Interviewer: A phenylalanine sits among lysines and arginines on one helix of our target, an archaeal DUF86 domain-containing protein. The design meant to cover that site is an 80-residue minibinder.

The target sequence is MRFNMKRKDQYSRKLEFIIDKISILPDNIEENIFYIDALFYRLQVSINVAMDVIAMLCKDLGITVRDDYSNIDDLESLNIFQKDLLKHLRRLNGLRNVLVHRYNKIEEERIIQEKKNFVDNLKKFVKDVEKVINERLQLSK

The starting binder is NYNEEDADLRFELVREADDVLKFLAGSDKSGEEKTEIVEAFLKSVDDNVDSKAIRKAVAIRALAEFNDLLYEQAQREKAQ

Co-folded model of the target and the binder:
């Protein structure tokens, strides 16, 4: 399964995956335990892919790739993203432990109550990454 | 350390699993037929992917979603 894709396509496939996962969520999540599981899974995989995109950005900008929080910190130091977005990315990355372990009902309920904010923050991440790719990396397709 | 090639392979395989599961969710196939399709997909991953860690990650995620799909299908059938 090794293939040589253009770098812009690698970004686009991951960004489109994030949008696909967060765009179709049930309105009545609290009424069905399986809808809650679907929300948590979709957030989990979207956050994982978003962190992979951040690692790709670090690499393409000449920054040594490290752990996810360090990569966010390094991108913040470059001033190419808005500071509010990077704050939201740290919040999203912190959710992964709650989403994986599923033993903290207080945090789970908070995620359900704030789901629209997390979805909106992932959508903003995708849009802002597309801008950086087009403006700073000059990746041709 | 971070290995981008492994991350890309894992991403593509999870995406393929998601495509299979999306197809099955919209299908009239029986639970047995859907199980055979998921098992064939996972066997193909086992046969063609060298990384044990990637094979395991794909299987765990695909089976968790498939279990949710089967449960939802059974609940709809009970409501009829």
């Amino acid at each position: 399964m090794r293939f040589n894709m253009k770098r812009k396509d690698q970004y686009s496939r991951k960004l489109e995956f994030i949008i696909d996962k967060i765009s179709i969520l049930p309105d009545n999540i609290e009424e069905n335990i399986f809808y809650i599981d679907a929300l948590f899974y979709r957030l989990q995989v979207s956050i994982n892919v978003a962190m992979d995109v951040i690692a790709m950005l670090c690499k393409d900008l000449g920054i040594t790739v490290r752990d996810d929080y360090s990569n966010i910190d390094d991108l913040e130091s470059l001033n190419i993203f808005q500071k509010d977005l990077l704050k939201h990315l740290r919040r999203l990355n912190g959710l992964r432990n709650v989403l994986v372990h599923r033993y903290n009902k207080i945090e789970e309920e908070r995620i359900i109550q704030e789901k629209k904010n997390f979805v909106d923050n992932l959508k903003k991440f995708v849009k802002d990454v597309e801008k950086v790719i087009n403006e700073r990396l000059q990746l041709s397709k | 350390n971070y290995n981008e090639e492994d991350a890309d392979l894992r991403f593509e395989l999870v995406r393929e699993a998601d495509d299979v599961l999306k197809f099955l969710a919209g299908s009239d196939k029986s639970g047995e037929e859907k199980t055979e399709i998921v098992e064939a997909f996972l066997k193909s991953v086992d046969d063609n992917v060298d990384s044990k860690a990637i094979r395991k990650a794909v299987a765990i995620r695909a089976l968790a979603e498939f279990n949710d799909l089967l449960y939802e299908q059974a609940q709809r059938e009970k409501a009829q």

How are its variants judged?

Designer: Every structure and every shift in binding is computed, with nothing measured in the lab. Each step makes a change to the baseline, meaning the best design so far. The starting binder has no reliably predicted position on the target.

Interviewer: Is binding preserved, improved or reduced following I60G, in the binder's third helix?

Designer: Improved, in the prediction, so I60G enters the baseline. The glycine makes no consistent contact with the target, so its contacts don't explain the gain. Removing a branched side chain may give the helix room to settle.

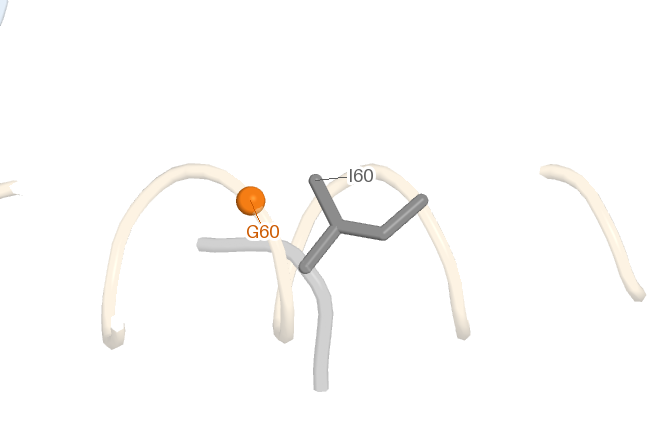
I60G is shown with the old side chain gray and the new residue orange; target residues, blue in close-ups, are too distant to appear here. Dashes in these pictures mark polar contacts in a single prediction; a bond that most other predictions lack is treated as absent in the text.

Interviewer: Could E65Q, on the same helix, give the binder a tighter hold?

Designer: No, the modelled hold stays similar, and the baseline stands. The glutamate rests against target Y41. Glutamine keeps that contact and hydrogen-bonds to the tyrosine, as binder D18 now does too, without evident benefit.

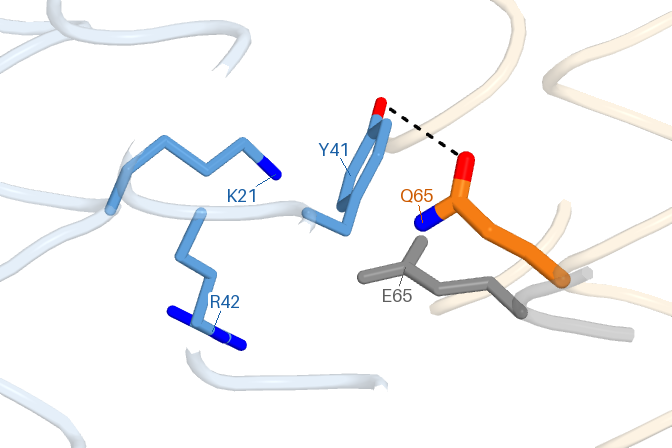
E65Q is shown with target K21, Y41 and R42.

Interviewer: Is E4Q, in the first helix, likely to make the binder stickier?

Designer: No, it is predicted to be far less sticky. Binder E4 forms salt bridges with target R7 and K59, and with the neutral amide the binder has no dependable placement. Those charge pairs appear to anchor this baseline.

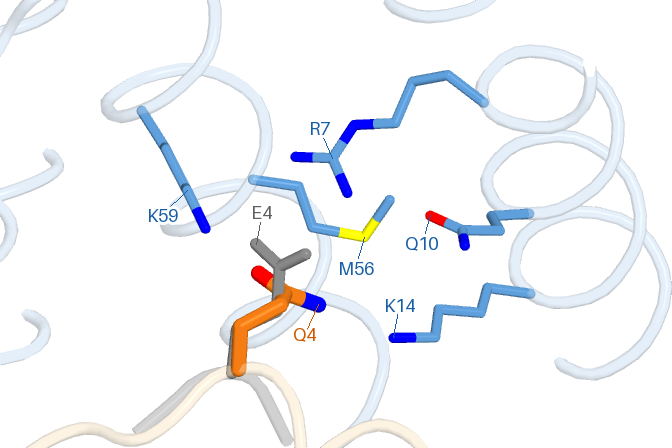
E4Q is shown with target R7, Q10, K14, M56 and K59.

Interviewer: True or false: E4M would impair recognition of the target.

Designer: True, predicted recognition is greatly impaired. Methionine cannot form the bridges to target R7 and K59 either, and the docking again becomes uncertain. A flexible nonpolar chain seems no substitute here, so E4 stays.

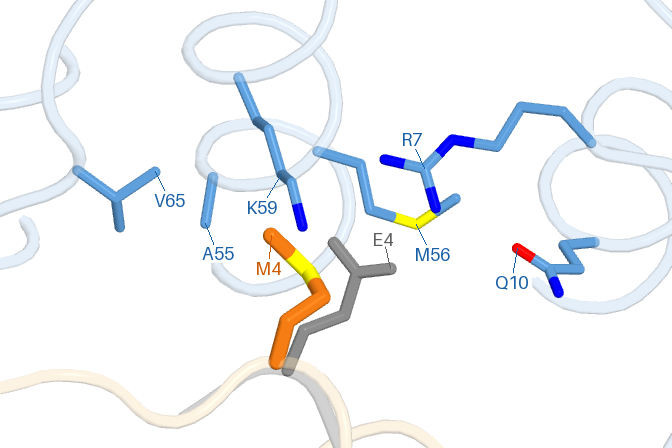
E4M is shown with target R7, A55, M56, K59 and V65.

Interviewer: Evaluate the effect of Y71K, in the third helix, on affinity.

Designer: There is no discernible effect on computed affinity, and the tyrosine stays. Its ring lies against target F34, whereas lysine finds no lasting partner. That ring contact apparently adds little in this baseline.

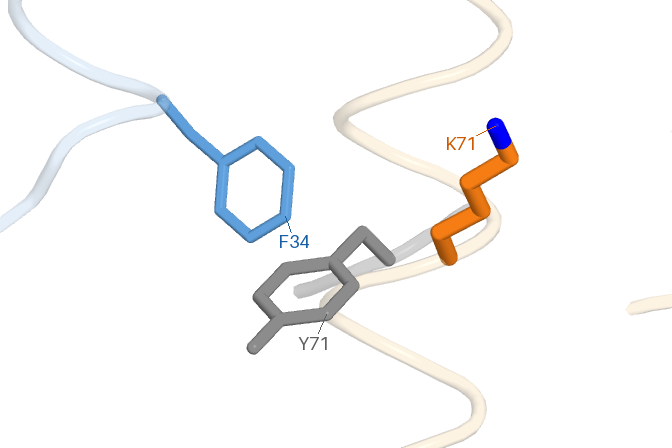
Y71K is shown with target F34.

Interviewer: Does R15Q, in the first helix, preserve, improve or reduce binding?

Designer: It reduces predicted binding. Binder R15 leans on target F17, though it also lies near the like charge of target R13. Glutamine removes that repulsion, yet no clear binding position remains. The arginine's long hydrocarbon stem may be what counts.

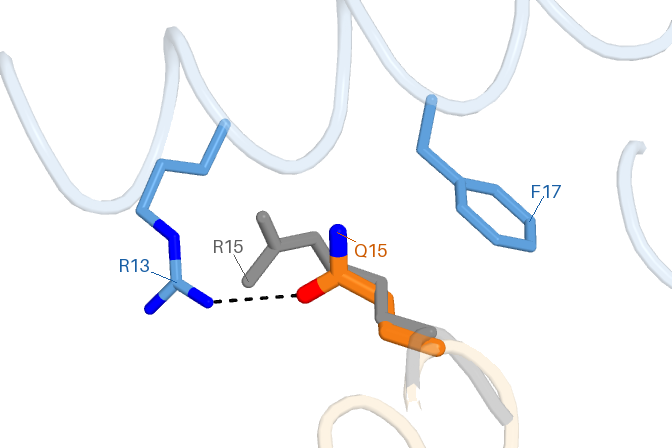
R15Q is shown with target R13 and F17.

Interviewer: Could A7L, also in the first helix, tighten the hold?

Designer: No, the expected hold is looser. The alanine only grazes target D52, and with leucine the complex is no longer predicted with confidence. A bulky, oily group probably fits poorly beside that carboxylate.

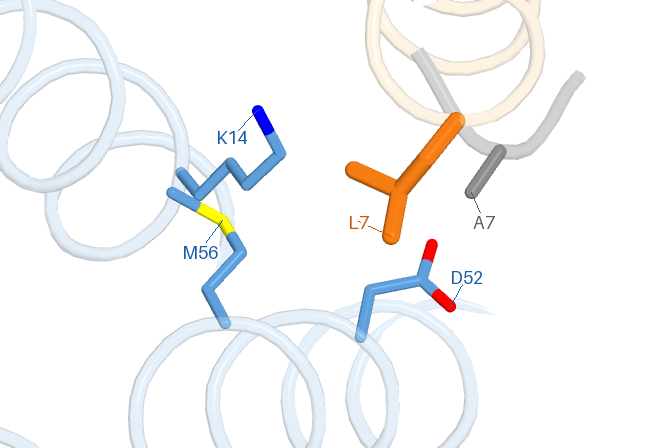
A7L is shown with target K14, D52 and M56.

Interviewer: Is Y2M, in the binder's opening loop, likely to make it stickier?

Designer: No, much less sticky by prediction. The tyrosine lies across target A55 and V65, while the methionine variant finds no convincing placement. A broad, rigid ring may cover that nonpolar patch better than a flexible chain.

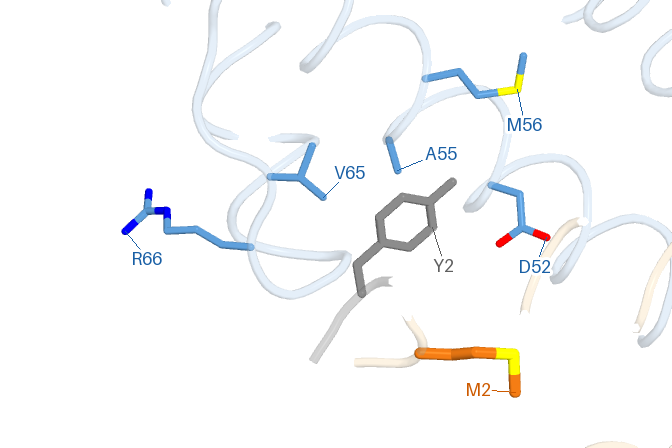
Y2M, laid onto the earlier design's pose, is shown with target D52, A55, M56, V65 and R66.

Interviewer: True or false: V14W, in the first helix, would impair recognition.

Designer: False, modelled recognition improves greatly, and V14W joins I60G in the baseline. Valine reaches only target F17, but tryptophan spans F17, V45, N48 and V49. Its large ring plausibly fills a mostly nonpolar space between target helices.

The binder's third helix adjusts as well. Its R61, A64 and N67 gain contact with target K21, D37 and F34 respectively, while its E65 leaves target Y41.

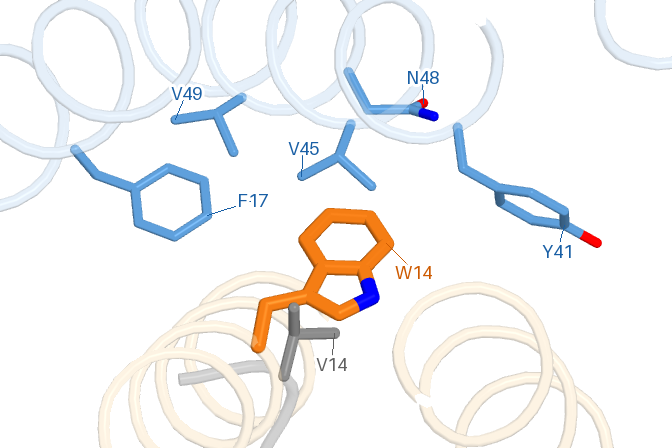
V14W is shown with target F17, Y41, V45, N48 and V49.

Interviewer: How do you evaluate the effect of D68L, in the third helix, on affinity?

Designer: Predicted affinity increases, so D68L is carried forward. The aspartate hydrogen-bonds to target N32 and touches F34 and A38. Leucine instead nestles against target F34 and Y35, while binder Y71 takes up a hydrogen bond to N32 and contact with Y35. This aromatic patch probably prefers a hydrocarbon to a charge, which is costly to shield from water.

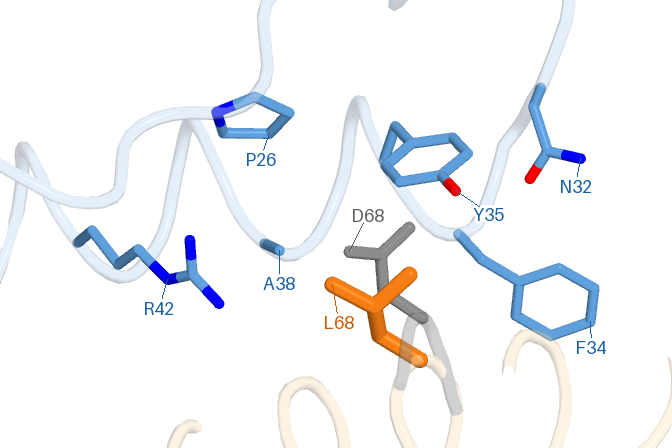
D68L is shown with target N32, F34, Y35 and A38.

Interviewer: On this baseline, is binding preserved, improved or reduced following E65Q?

Designer: Reduced, according to the prediction. Binder E65 now forms a salt bridge with target R42. Glutamine hydrogen-bonds to R42 and to the backbone of target A38, but these bonds seem not to repay the lost charge pair. The same change was neutral earlier, when the glutamate had no such bridge to lose.

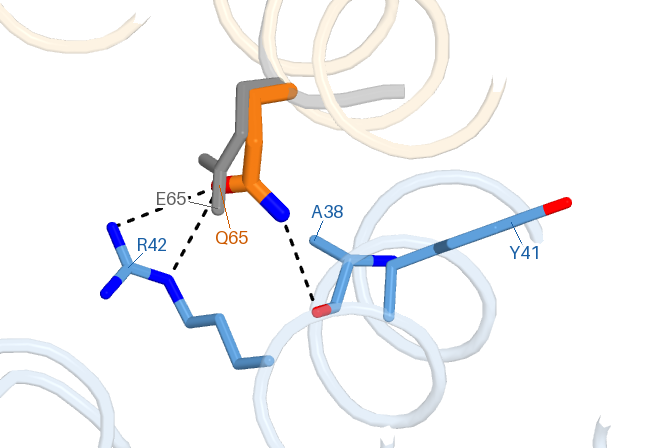
E65Q is shown with target A38, Y41 and R42.

Interviewer: Could F11Q, in the first helix, give a tighter hold?

Designer: No, the computed hold loosens. Binder F11 fits against target R13, K14, F17 and V49, and glutamine keeps all but R13. The ring likely suits both the nonpolar residues and the hydrocarbon stems of the basic ones better than a polar amide does.

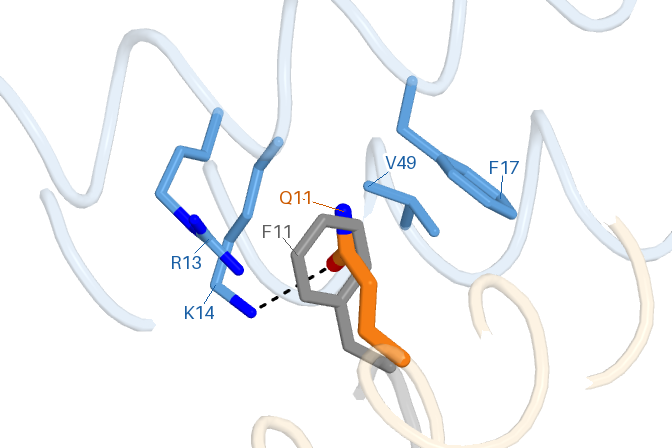
F11Q is shown with target R13, K14, F17 and V49.

Interviewer: Is R15L likely to make the binder stickier?

Designer: No, predicted stickiness is unchanged, and R15 stays. Leucine keeps the contact with target F17 and removes the positive charge near target R13. Taken with R15Q, this suggests that nonpolar contact matters more here than relieving repulsion, although the two steps have different baselines.

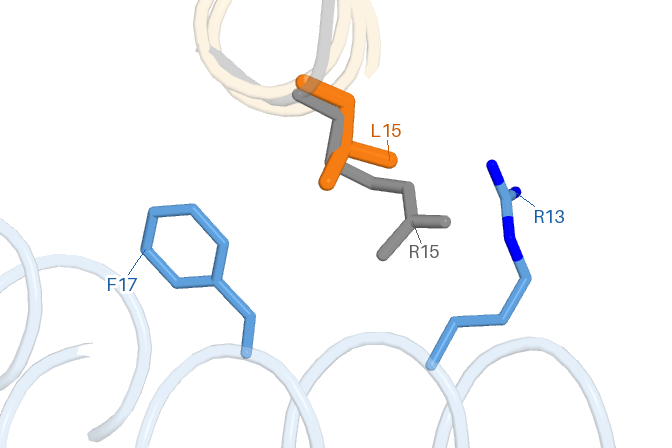
R15L is shown with target R13 and F17.

Interviewer: True or false: W14K would impair recognition.

Designer: True, and the predicted loss is large. Lysine still reaches target F17, V45 and V49, but misses N48 and puts a charge into nonpolar surroundings, which is probably costly. Binder Y2 and R10 also lose their grip on target D52, and a new salt bridge from binder E65 to target K21 does not compensate.

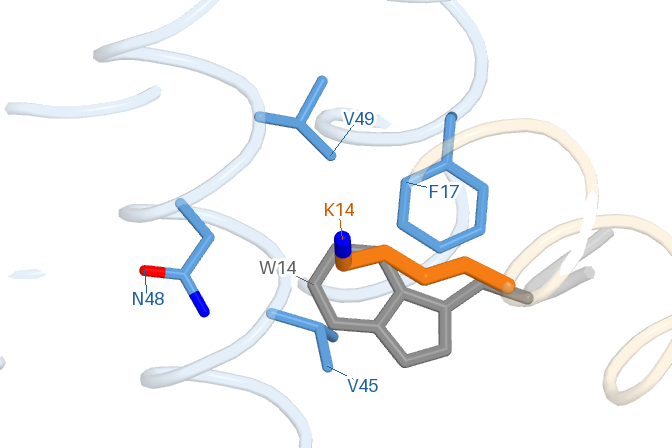
W14K is shown with target F17, V45, N48 and V49.

Interviewer: Evaluate what E4F does to affinity.

Designer: Nothing discernible in the prediction, so E4 is kept. The salt bridges to target R7 and K59 go, but phenylalanine settles against target A55, M56, K59 and V65. Binder Y2 also gains a hydrogen bond to target D52, and binder R15 a contact with target R13. The new packing may replace the bridges, or this baseline may tolerate their loss better than the one used for E4Q and E4M.

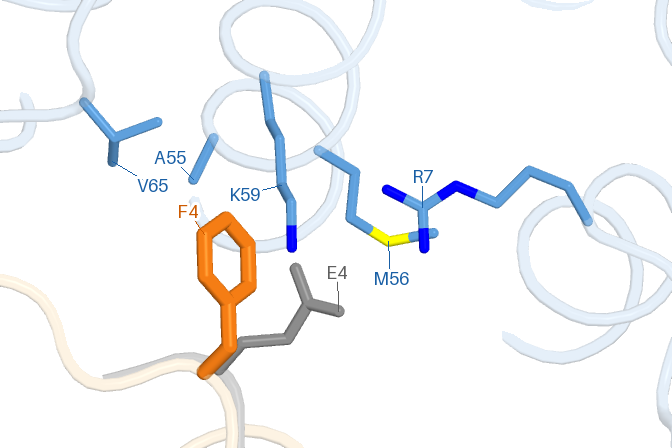
E4F is shown with target R7, A55, M56, K59 and V65.

Interviewer: Is binding preserved, improved or reduced with E12L, in the first helix?

Designer: Preserved, as modelled, and the baseline stands. Binder E12 pairs with target R13, whereas leucine has no persistent contact. This salt bridge seems dispensable, perhaps because water competes for both charges.

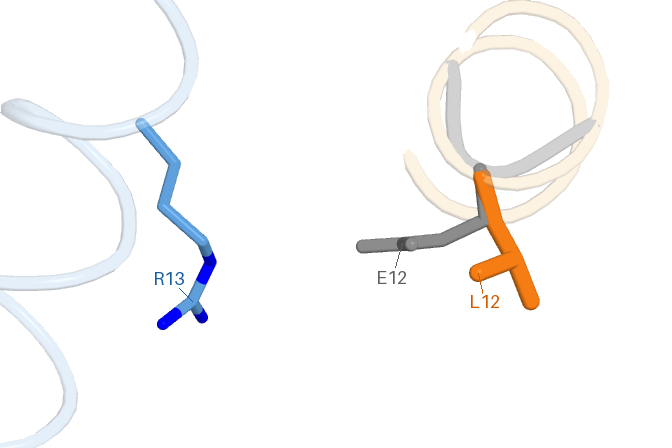
E12L is shown with target R13.

Interviewer: Could E72K, in the third helix, tighten the hold?

Designer: No, the expected hold stays similar, so the change is not kept. A hydrogen bond to target Y35 gives way to packing against the same residue, and binder R61 loses contact with target Y41. Either charge appears acceptable here.

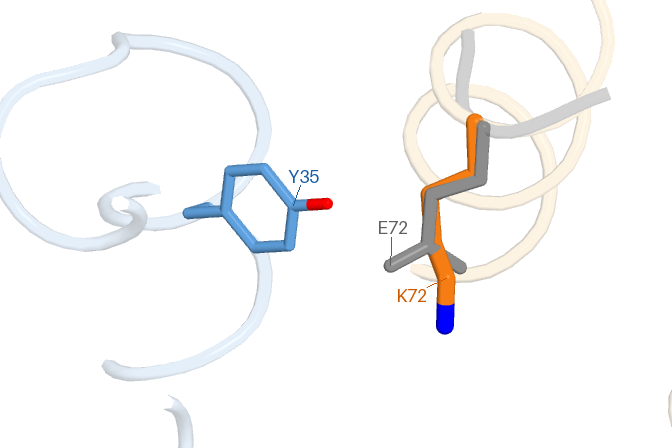
E72K is shown with target Y35.

Interviewer: Is Y71I likely to make the binder stickier?

Designer: No, it is predicted to be less sticky. Binder Y71 now hydrogen-bonds to target N32 and lies against N32, F34 and Y35, while isoleucine retains only F34. Y71K was tolerated when the tyrosine touched F34 alone, so the position seems to have gained importance along with its contacts.

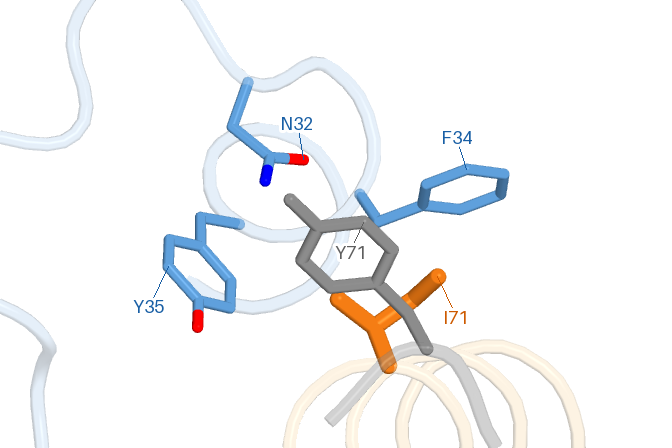
Y71I is shown with target N32, F34 and Y35.

Interviewer: Which design comes out best overall?

Designer: I60G+V14W+D68L, which ranks far above the start and has a confidently predicted interface.

Its sequence is NYNEEDADLRFELWREADDVLKFLAGSDKSGEEKTEIVEAFLKSVDDNVDSKAIRKAVAGRALAEFNLLLYEQAQREKAQ

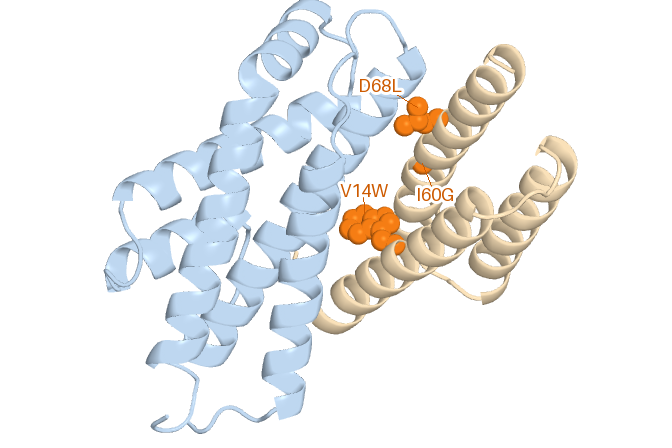
The final complex is shown with the target pale blue, the binder pale orange and the side chains that differ from the start as orange spheres.

Interviewer: What does this target want from a binder, then?

Designer: The predictions favor two well-covered nonpolar patches. Around target F17, V45 and V49, they favor large aromatics on the binder's first helix, above all W14, supported by F11. At target F34 and Y35, they favor leucine at binder position 68 and a tyrosine at 71 that can also hydrogen-bond to target N32. Tyrosine at binder position 2 covers target A55 and V65, and glycine does better than isoleucine at binder position 60, despite having no steady contact.

Around those patches, they favor acidic side chains facing the target's basic ones, notably binder E65 against target R42 and binder E4 against target R7 and K59. In the best design, phenylalanine does about as well at binder position 4, position 15 accepts arginine or leucine, and positions 12 and 72 look tolerant.

The changes to avoid in the binder, by these predictions, are lysine at 14, glutamine at 11, 15 or 65, leucine at 7, methionine at 2, isoleucine at 71, and glutamine or methionine at 4. Since a change can be neutral on one baseline and costly on another, each position is best judged by the contacts it is predicted to make in the current design.